Interviewer: The target is a bacterial DUF433 domain-containing protein: MTDLRERITVEEGKGGGKPCIRVMRIRVMDILDMMAGGMAPEQILEDFPYLEREDITASLACAALAVNAPAHAIAVTPAA

The starting binder is an antibody Fv, numbered sequentially along each chain: VH: QVQLQETGGGLVQPGGSMKISCVTSGFDFSREGMSWVRQSPGKGLEWVAEISPKKLSYTTYYAPSVKGRFTVSRDDSQNMVYLQMNNLRAEDTGIYYCAQTPISSLALAYWGQGTTVTVSS VL: DIVLTQTPLTLPVSPGQRATISCRASQSLHEKSYNFLNWYQQKPGQPPKLLVHAASTLASGVPARFSGSGSGTDFTLTIHPVEPEDFATYYCQQVLSEEDTFGGGTKLEIK

Modelled complex:
Amino acid sequence: MTDLRERITVEEGKGGGKPCIRVMRIRVMDILDMMAGGMAPEQILEDFPYLEREDITASLACAALAVNAPAHAIAVTPAA
Amino acid sequence: QVQLQETGGGLVQPGGSMKISCVTSGFDFSREGMSWVRQSPGKGLEWVAEISPKKLSYTTYYAPSVKGRFTVSRDDSQNMVYLQMNNLRAEDTGIYYCAQTPISSLALAYWGQGTTVTVSS
Amino acid sequence: DIVLTQTPLTLPVSPGQRATISCRASQSLHEKSYNFLNWYQQKPGQPPKLLVHAASTLASGVPARFSGSGSGTDFTLTIHPVEPEDFATYYCQQVLSEEDTFGGGTKLEIK
């Protein structure tokens, strides 16, 4: 089975119910925001030595699944 | 040199409110988490609250014993962290420490000297 | 909610001897590459001081006579040789869950 499920959790009462890196206080959103702000994966791993590169890959995969969900809307400003 | 100094403690009645502060220097405050830990003779060390740095969206975390009553906040422009304590109870009595929580270690790397909060009639 | 049980509660030792302090967690603190357990020293009238993070990594400025070991649920702080300034209370802390917790402490006393 995919390693991604071993790295991403959604738990009631943890991270506001948002996807998190397994048993960590770091949300998938936090990883994505850091990259969108220009941090390289290598810099993220240096700043957070308890993370593994597979956690970054899992965060991207989780985001890709969320974007493809038919009932899920992306929270962006709609075109007028 | 890293320095942390808590202020604002004192005597307060049950049900009252108090805000304590911690001023810091000697490290890049905006890049690190900050925590509040309290200590009492009956309970030893008890983690109270934490606020993450800007890159982790200033997310706040609370011990179950204070959730809903306490609010942690920070002002990166002044290198300060705060703890607003509402609806205080006798069991909230103790010495309150602020501590630097580096994102790289998740440890309480540097501690202030503490400020005493006493909740008593 | 992760409970940390420290043993012994009080540890009498003589200077020059080895002190071994245990911390047991109610669930594993190990995730693949990391153990989420820290150790602190506290002397009377002072704040705690970080000794060890990640179970075994000594904090800056901590003497080499201190060492941390263990993984999963069982962790040990060892002091060898014990020096007079080491008589203090020692706490373990877990940082795996969103609700950090401390052990109850072990008081290292002169025998």

How does it sit?

Designer: Heavy E50 and light D100 form salt bridges with target R25. The heavy loops cover target D30, M34, D47 and F48, the light loops cover V23 and M24, and both reach Y50. All structures and binding outcomes here are predictions from modeled interfaces, not measurements.

Interviewer: The first trial is heavy L56→I, where leucine rests against target D30 and F48. What happens?

Designer: Predicted affinity is about the same, so the baseline, our best design so far, stays. Isoleucine meets the same residues, suggesting either shape fits.

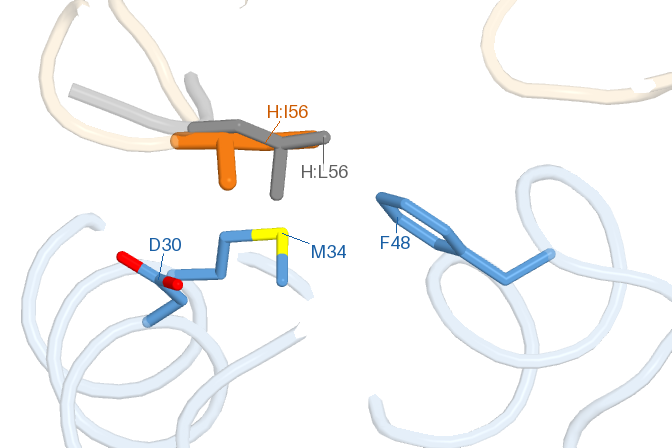
Heavy L56→I near target D30, M34 and F48, with the old side chain gray, the new orange and the target blue. These views use one predicted model apiece and draw its polar contacts as dashes; the discussion ignores those that don't recur across predictions.

Interviewer: What about heavy S57→A, heavy L106→I and light Y34→R? The serine hydrogen-bonds to target R27 and D30; the others touch Y50.

Designer: They leave the score essentially level. Arginine adds a salt bridge to target E52 and hydrogen bonds to the P49 and Y50 backbone, while alanine gives up serine's bonds. These may cancel.

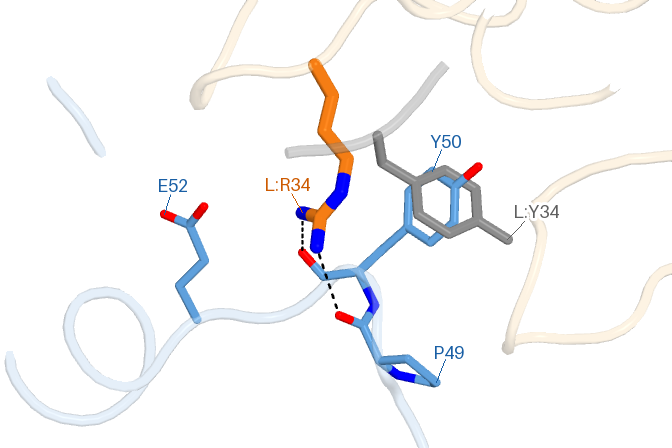
Light Y34→R beside target P49, Y50 and E52.

Interviewer: And heavy L106→M, at that same contact with target Y50?

Designer: No real change is predicted. Methionine also lies against the ring, so similarly sized hydrophobic residues seem interchangeable here.

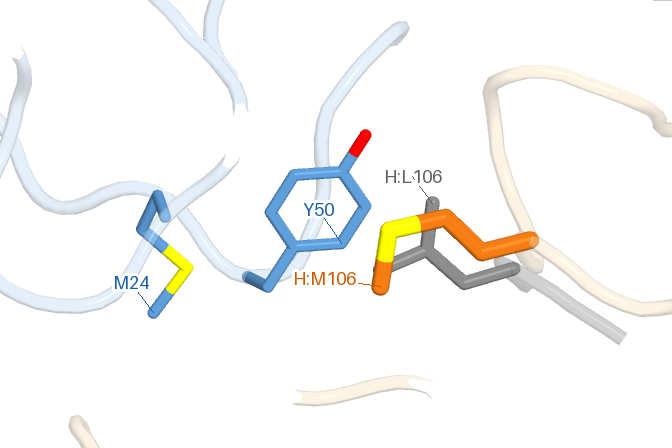
Heavy L106→M with target M24 and Y50.

Interviewer: Next come heavy L56→R, beside target D30 and F48, and heavy S104→L, which grazes D47, P49 and Y50.

Designer: That is a large predicted loss, with no reliable docking arrangement. Charge at a hydrophobic contact or bulk replacing serine could be responsible.

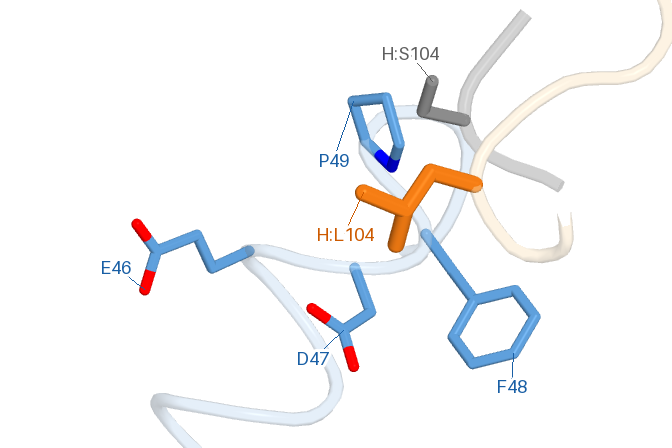
Heavy S104→L, laid onto the earlier pose, near target E46, D47, F48 and P49.

Interviewer: Heavy K55 touches target M34 and forms a salt bridge with D47. What does K55→M do?

Designer: It is expected to help, and becomes the baseline. The bridge goes, but methionine nestles against target M34, M39 and F48. That hydrophobic patch probably suits an uncharged side chain better.

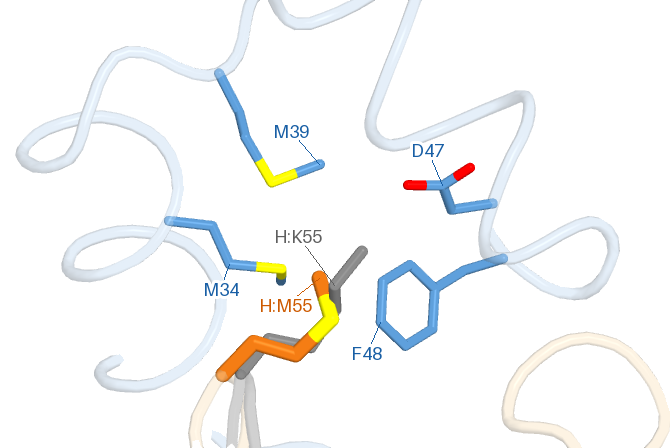
Heavy K55→M among target M34, M39, D47 and F48.

Interviewer: How about light S33→N, at the fringe of target E52, with light L96→Y, against V23?

Designer: The pair is inferior by the score. Both keep similar contacts, but light E31 loses target V23 and light E98 no longer lies along R25. The larger ring may disturb its neighbors.

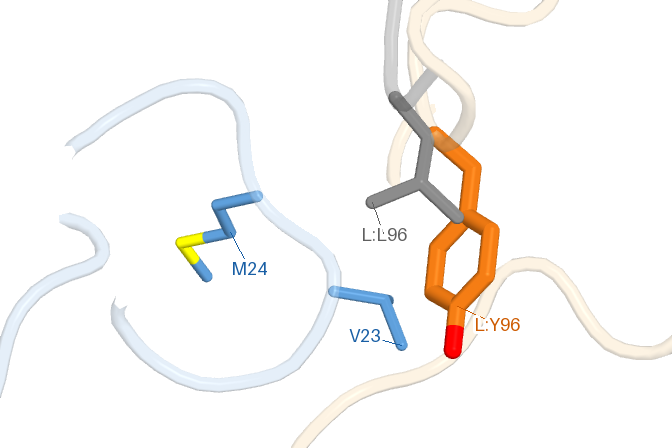
Light L96→Y beside target V23 and M24.

Interviewer: Light E98 lies along target K14 and R25 and hydrogen-bonds to the G15 backbone. What about E98→A?

Designer: Predicted affinity is lower. Alanine makes a backbone hydrogen bond to R25 but loses glutamate's contacts, so reach and polarity probably matter.

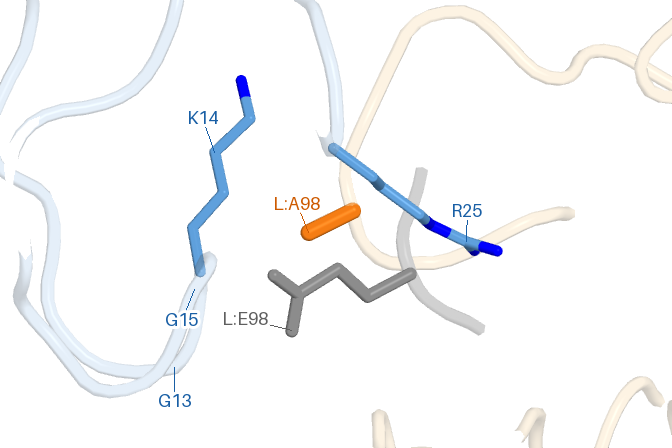
Light E98→A near target G13, K14, G15 and R25.

Interviewer: Heavy E50→A and light D100→E both alter salt bridges to target R25. How do they fare?

Designer: Together they are expected to hurt. The light glutamate keeps its bridge, but alanine hardly reaches R25. The arginine plausibly prefers an acid from each chain, though neither substitution is isolated.

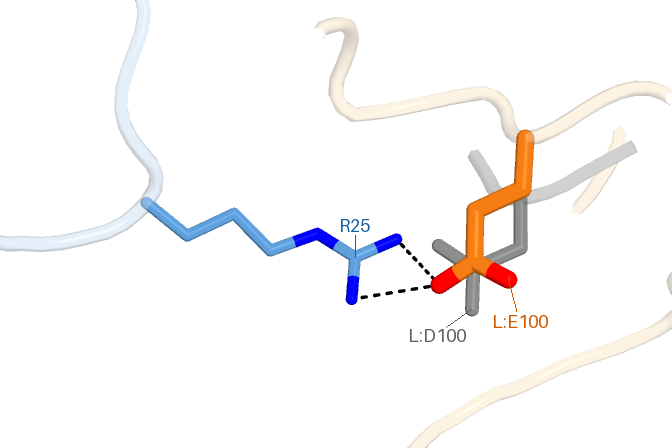
Light D100→E with target R25.

Interviewer: Now heavy R31→P, I103→L and S104→E. R31 pairs with target D47, I103 touches F48 and bonds to Y50 through its backbone, and S104 skims D47, P49 and Y50.

Designer: A predicted loss, in a different pose. Proline has no lasting contact, leucine meets target R25, I26, F48 and Y50, and glutamate meets Y50. Losing the salt bridge may contribute, but the shift obscures the cause.

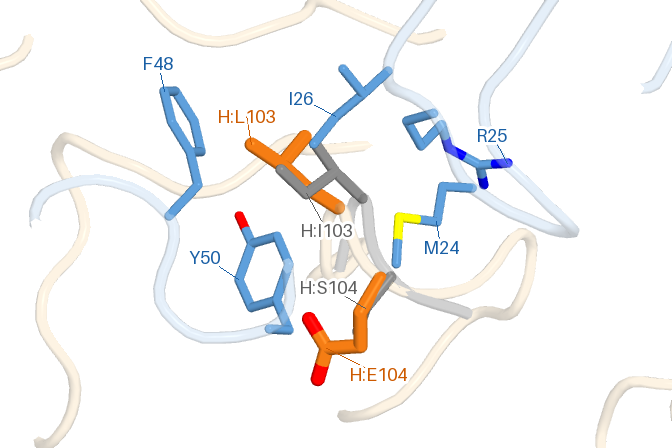
Heavy I103→L and S104→E, with the old binder laid onto the new pose, near target M24, R25, I26, F48 and Y50.

Interviewer: What of heavy S57→W, light L96→S and light D100→E? Here S57 only brushes target R27, D30 and D33, L96 touches V23, and D100 pairs with R25.

Designer: Predicted affinity falls. Tryptophan reaches target M29 and D33 and the R25 bridge survives, but serine nearly loses V23. The new contacts may not repay that hydrophobic loss.

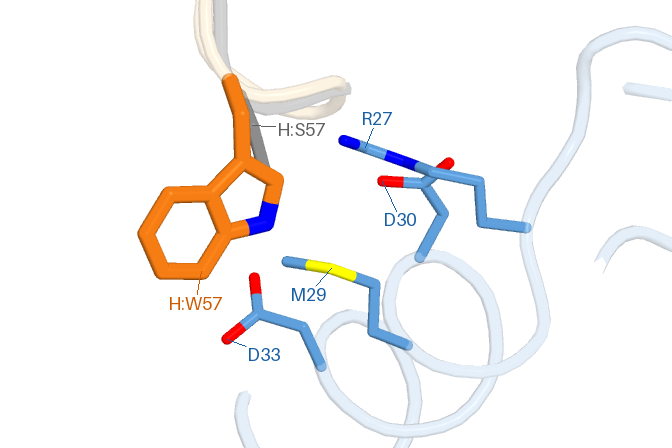
Heavy S57→W near target R27, M29, D30 and D33.

Interviewer: Take light E31→W, S33→T and E98→I. E31 pairs with target R22 and touches V23 and M24, S33 grazes E52, and E98 meets K14, G15 and R25.

Designer: The set is inferior by the score. Tryptophan retains only R22, without the salt bridge, and threonine has no stable contact. Isoleucine adds backbone bonds to V23 and R25 but loses G15. Removing acids from this basic surface is probably costly.

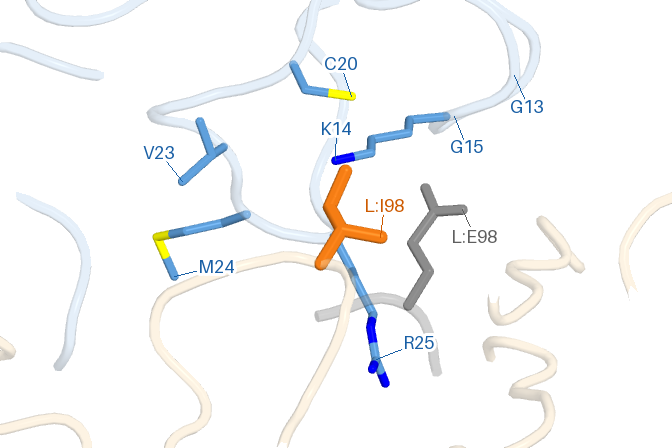
Light E98→I with target G13, K14, G15, C20, V23, M24 and R25.

Interviewer: And light L96→Y alone, against target V23?

Designer: It is expected to hurt. Tyrosine still touches V23, so the contacts don't explain why, but it could account for the earlier loss alongside S33→N.

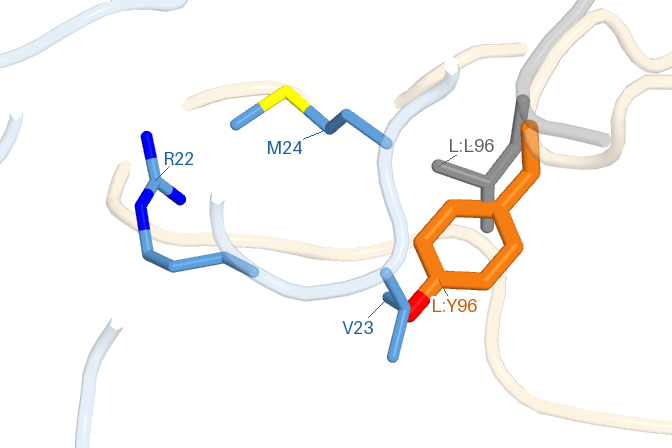
Light L96→Y near target R22, V23 and M24.

Interviewer: Heavy I103→V and light E31→D shorten residues that meet target F48 and Y50, and R22 through M24, respectively. The result?

Designer: Predicted affinity holds steady. Valine preserves isoleucine's contacts, and aspartate keeps V23 and the R22 bridge. Chemistry seems to matter more than length here.

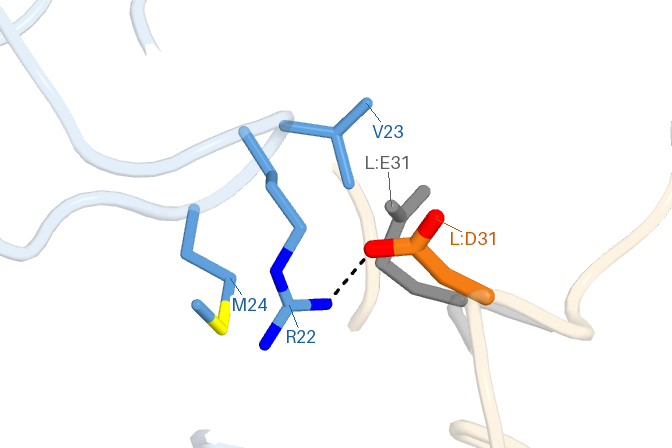
Light E31→D beside target R22, V23 and M24.

Interviewer: Suppose light E31→D, at target R22, joins light S33→N, near E52, and light Y34→W, against P49 and Y50.

Designer: That brings a predicted gain, and all are carried forward. Aspartate keeps the bridge, asparagine touches Y50 and hydrogen-bonds to the P49 backbone, and tryptophan covers both rings. A closer fit there is plausible, though no substitution earns sole credit.

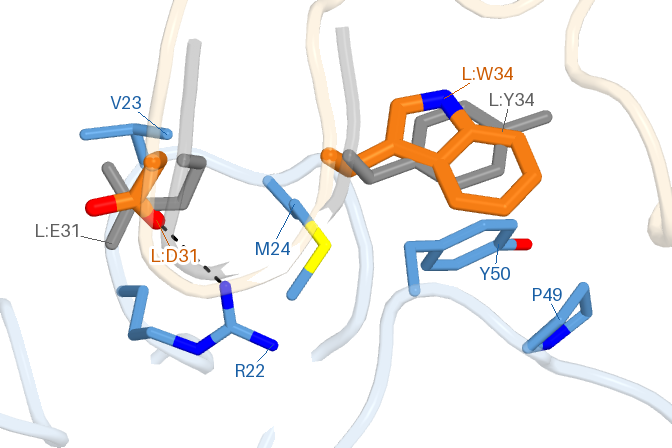
Light E31→D and Y34→W with target R22, V23, M24, P49 and Y50.

Interviewer: What about light D31→L and K32→L? D31 pairs with target R22 and touches V23; K32 pairs with E6 and lies by R7, R22 and E52.

Designer: Predicted affinity is far lower. The leucines touch R22, R7 and E52, but the salt bridges vanish, and light N33 loses P49 and Y50. This charged patch apparently needs charged partners, even with lysine close to the like-charged R7.

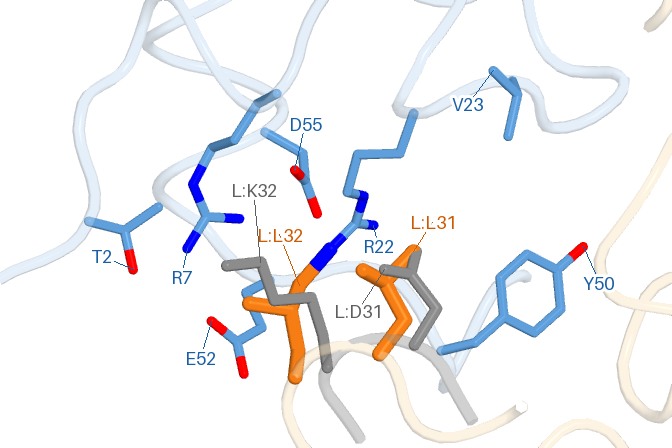
Light D31→L and K32→L near target T2, R7, R22, V23, Y50, E52 and D55.

Interviewer: Consider heavy R31→Q, S57→A and S104→L. R31 pairs with target D47, S57 bonds to R27 and D30, and S104 skims D47, P49 and Y50.

Designer: They are expected to hurt badly, and no dependable pose emerges. S104→L is shared with the other trial that lacks one, which suggests crowding without proving it.

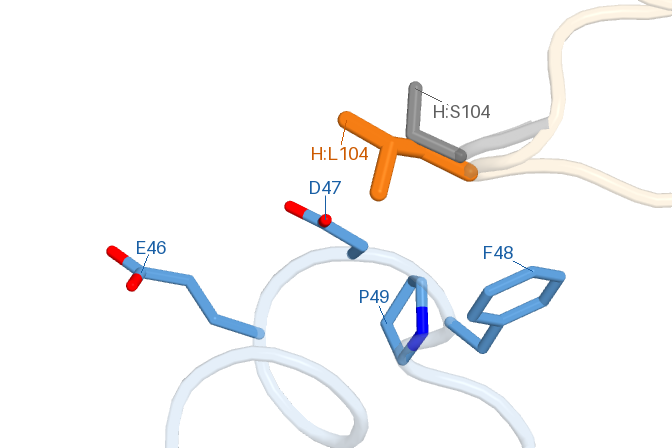
Heavy S104→L near target E46, D47, F48 and P49.

Interviewer: Light S97 and E99 make only glancing contact with target R25. What follows from S97→G and E99→I?

Designer: The pair is superior by the score and joins the baseline. Glycine's backbone hydrogen-bonds to target V23 and R25, while isoleucine stays peripheral. Added flexibility may let the loop settle closer, though the effects aren't separated.

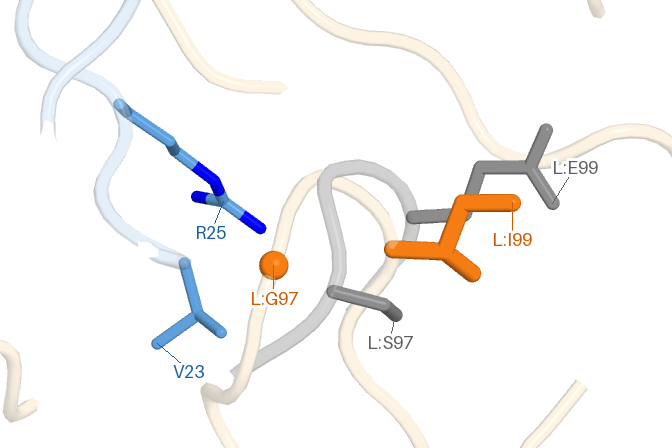
Light S97→G and E99→I beside target V23 and R25.

Interviewer: And heavy I103→V, at target F48 and Y50, with light L37→I, which has no lasting target contact?

Designer: Neither gain nor loss is predicted, so the baseline stands. Valine again preserves the contacts, and light I37 stays out of the interface.

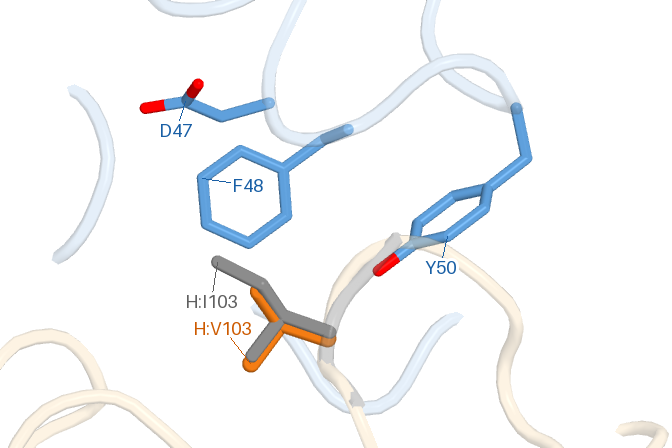
Heavy I103→V with target D47, F48 and Y50.

Interviewer: Which design is best overall?

Designer: The one carrying heavy K55→M and light E31→D, S33→N, Y34→W, S97→G and E99→I. Its predicted affinity is far higher than the start's, and its modeled interface is confident.

Its sequence is: VH: QVQLQETGGGLVQPGGSMKISCVTSGFDFSREGMSWVRQSPGKGLEWVAEISPKMLSYTTYYAPSVKGRFTVSRDDSQNMVYLQMNNLRAEDTGIYYCAQTPISSLALAYWGQGTTVTVSS VL: DIVLTQTPLTLPVSPGQRATISCRASQSLHDKNWNFLNWYQQKPGQPPKLLVHAASTLASGVPARFSGSGSGTDFTLTIHPVEPEDFATYYCQQVLGEIDTFGGGTKLEIK

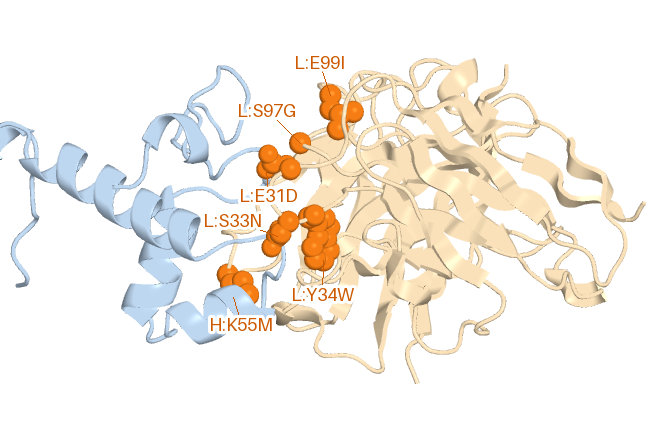
The final complex, with the target pale blue, the binder pale orange and changed side chains as orange spheres.

Interviewer: So what does this target want?

Designer: The predictions favor hydrophobic residues on its nonpolar patches: heavy M55 at target M34, M39 and F48, medium aliphatic side chains at heavy 56, 103 and 106, and light L96 at V23. They favor light N33 and W34 around target P49 and Y50, and a light loop with G97 and I99 whose backbone meets V23 and R25.

Charges should be matched: heavy E50 and light D100 to target R25, an acid at light 31 to R22, light K32 to E6, and heavy R31 to D47, with light E98 reaching the K14 and G15 loop. The predictions argue against stripping those charges, against tyrosine at light 96 and, more tentatively, against enlarging heavy S104.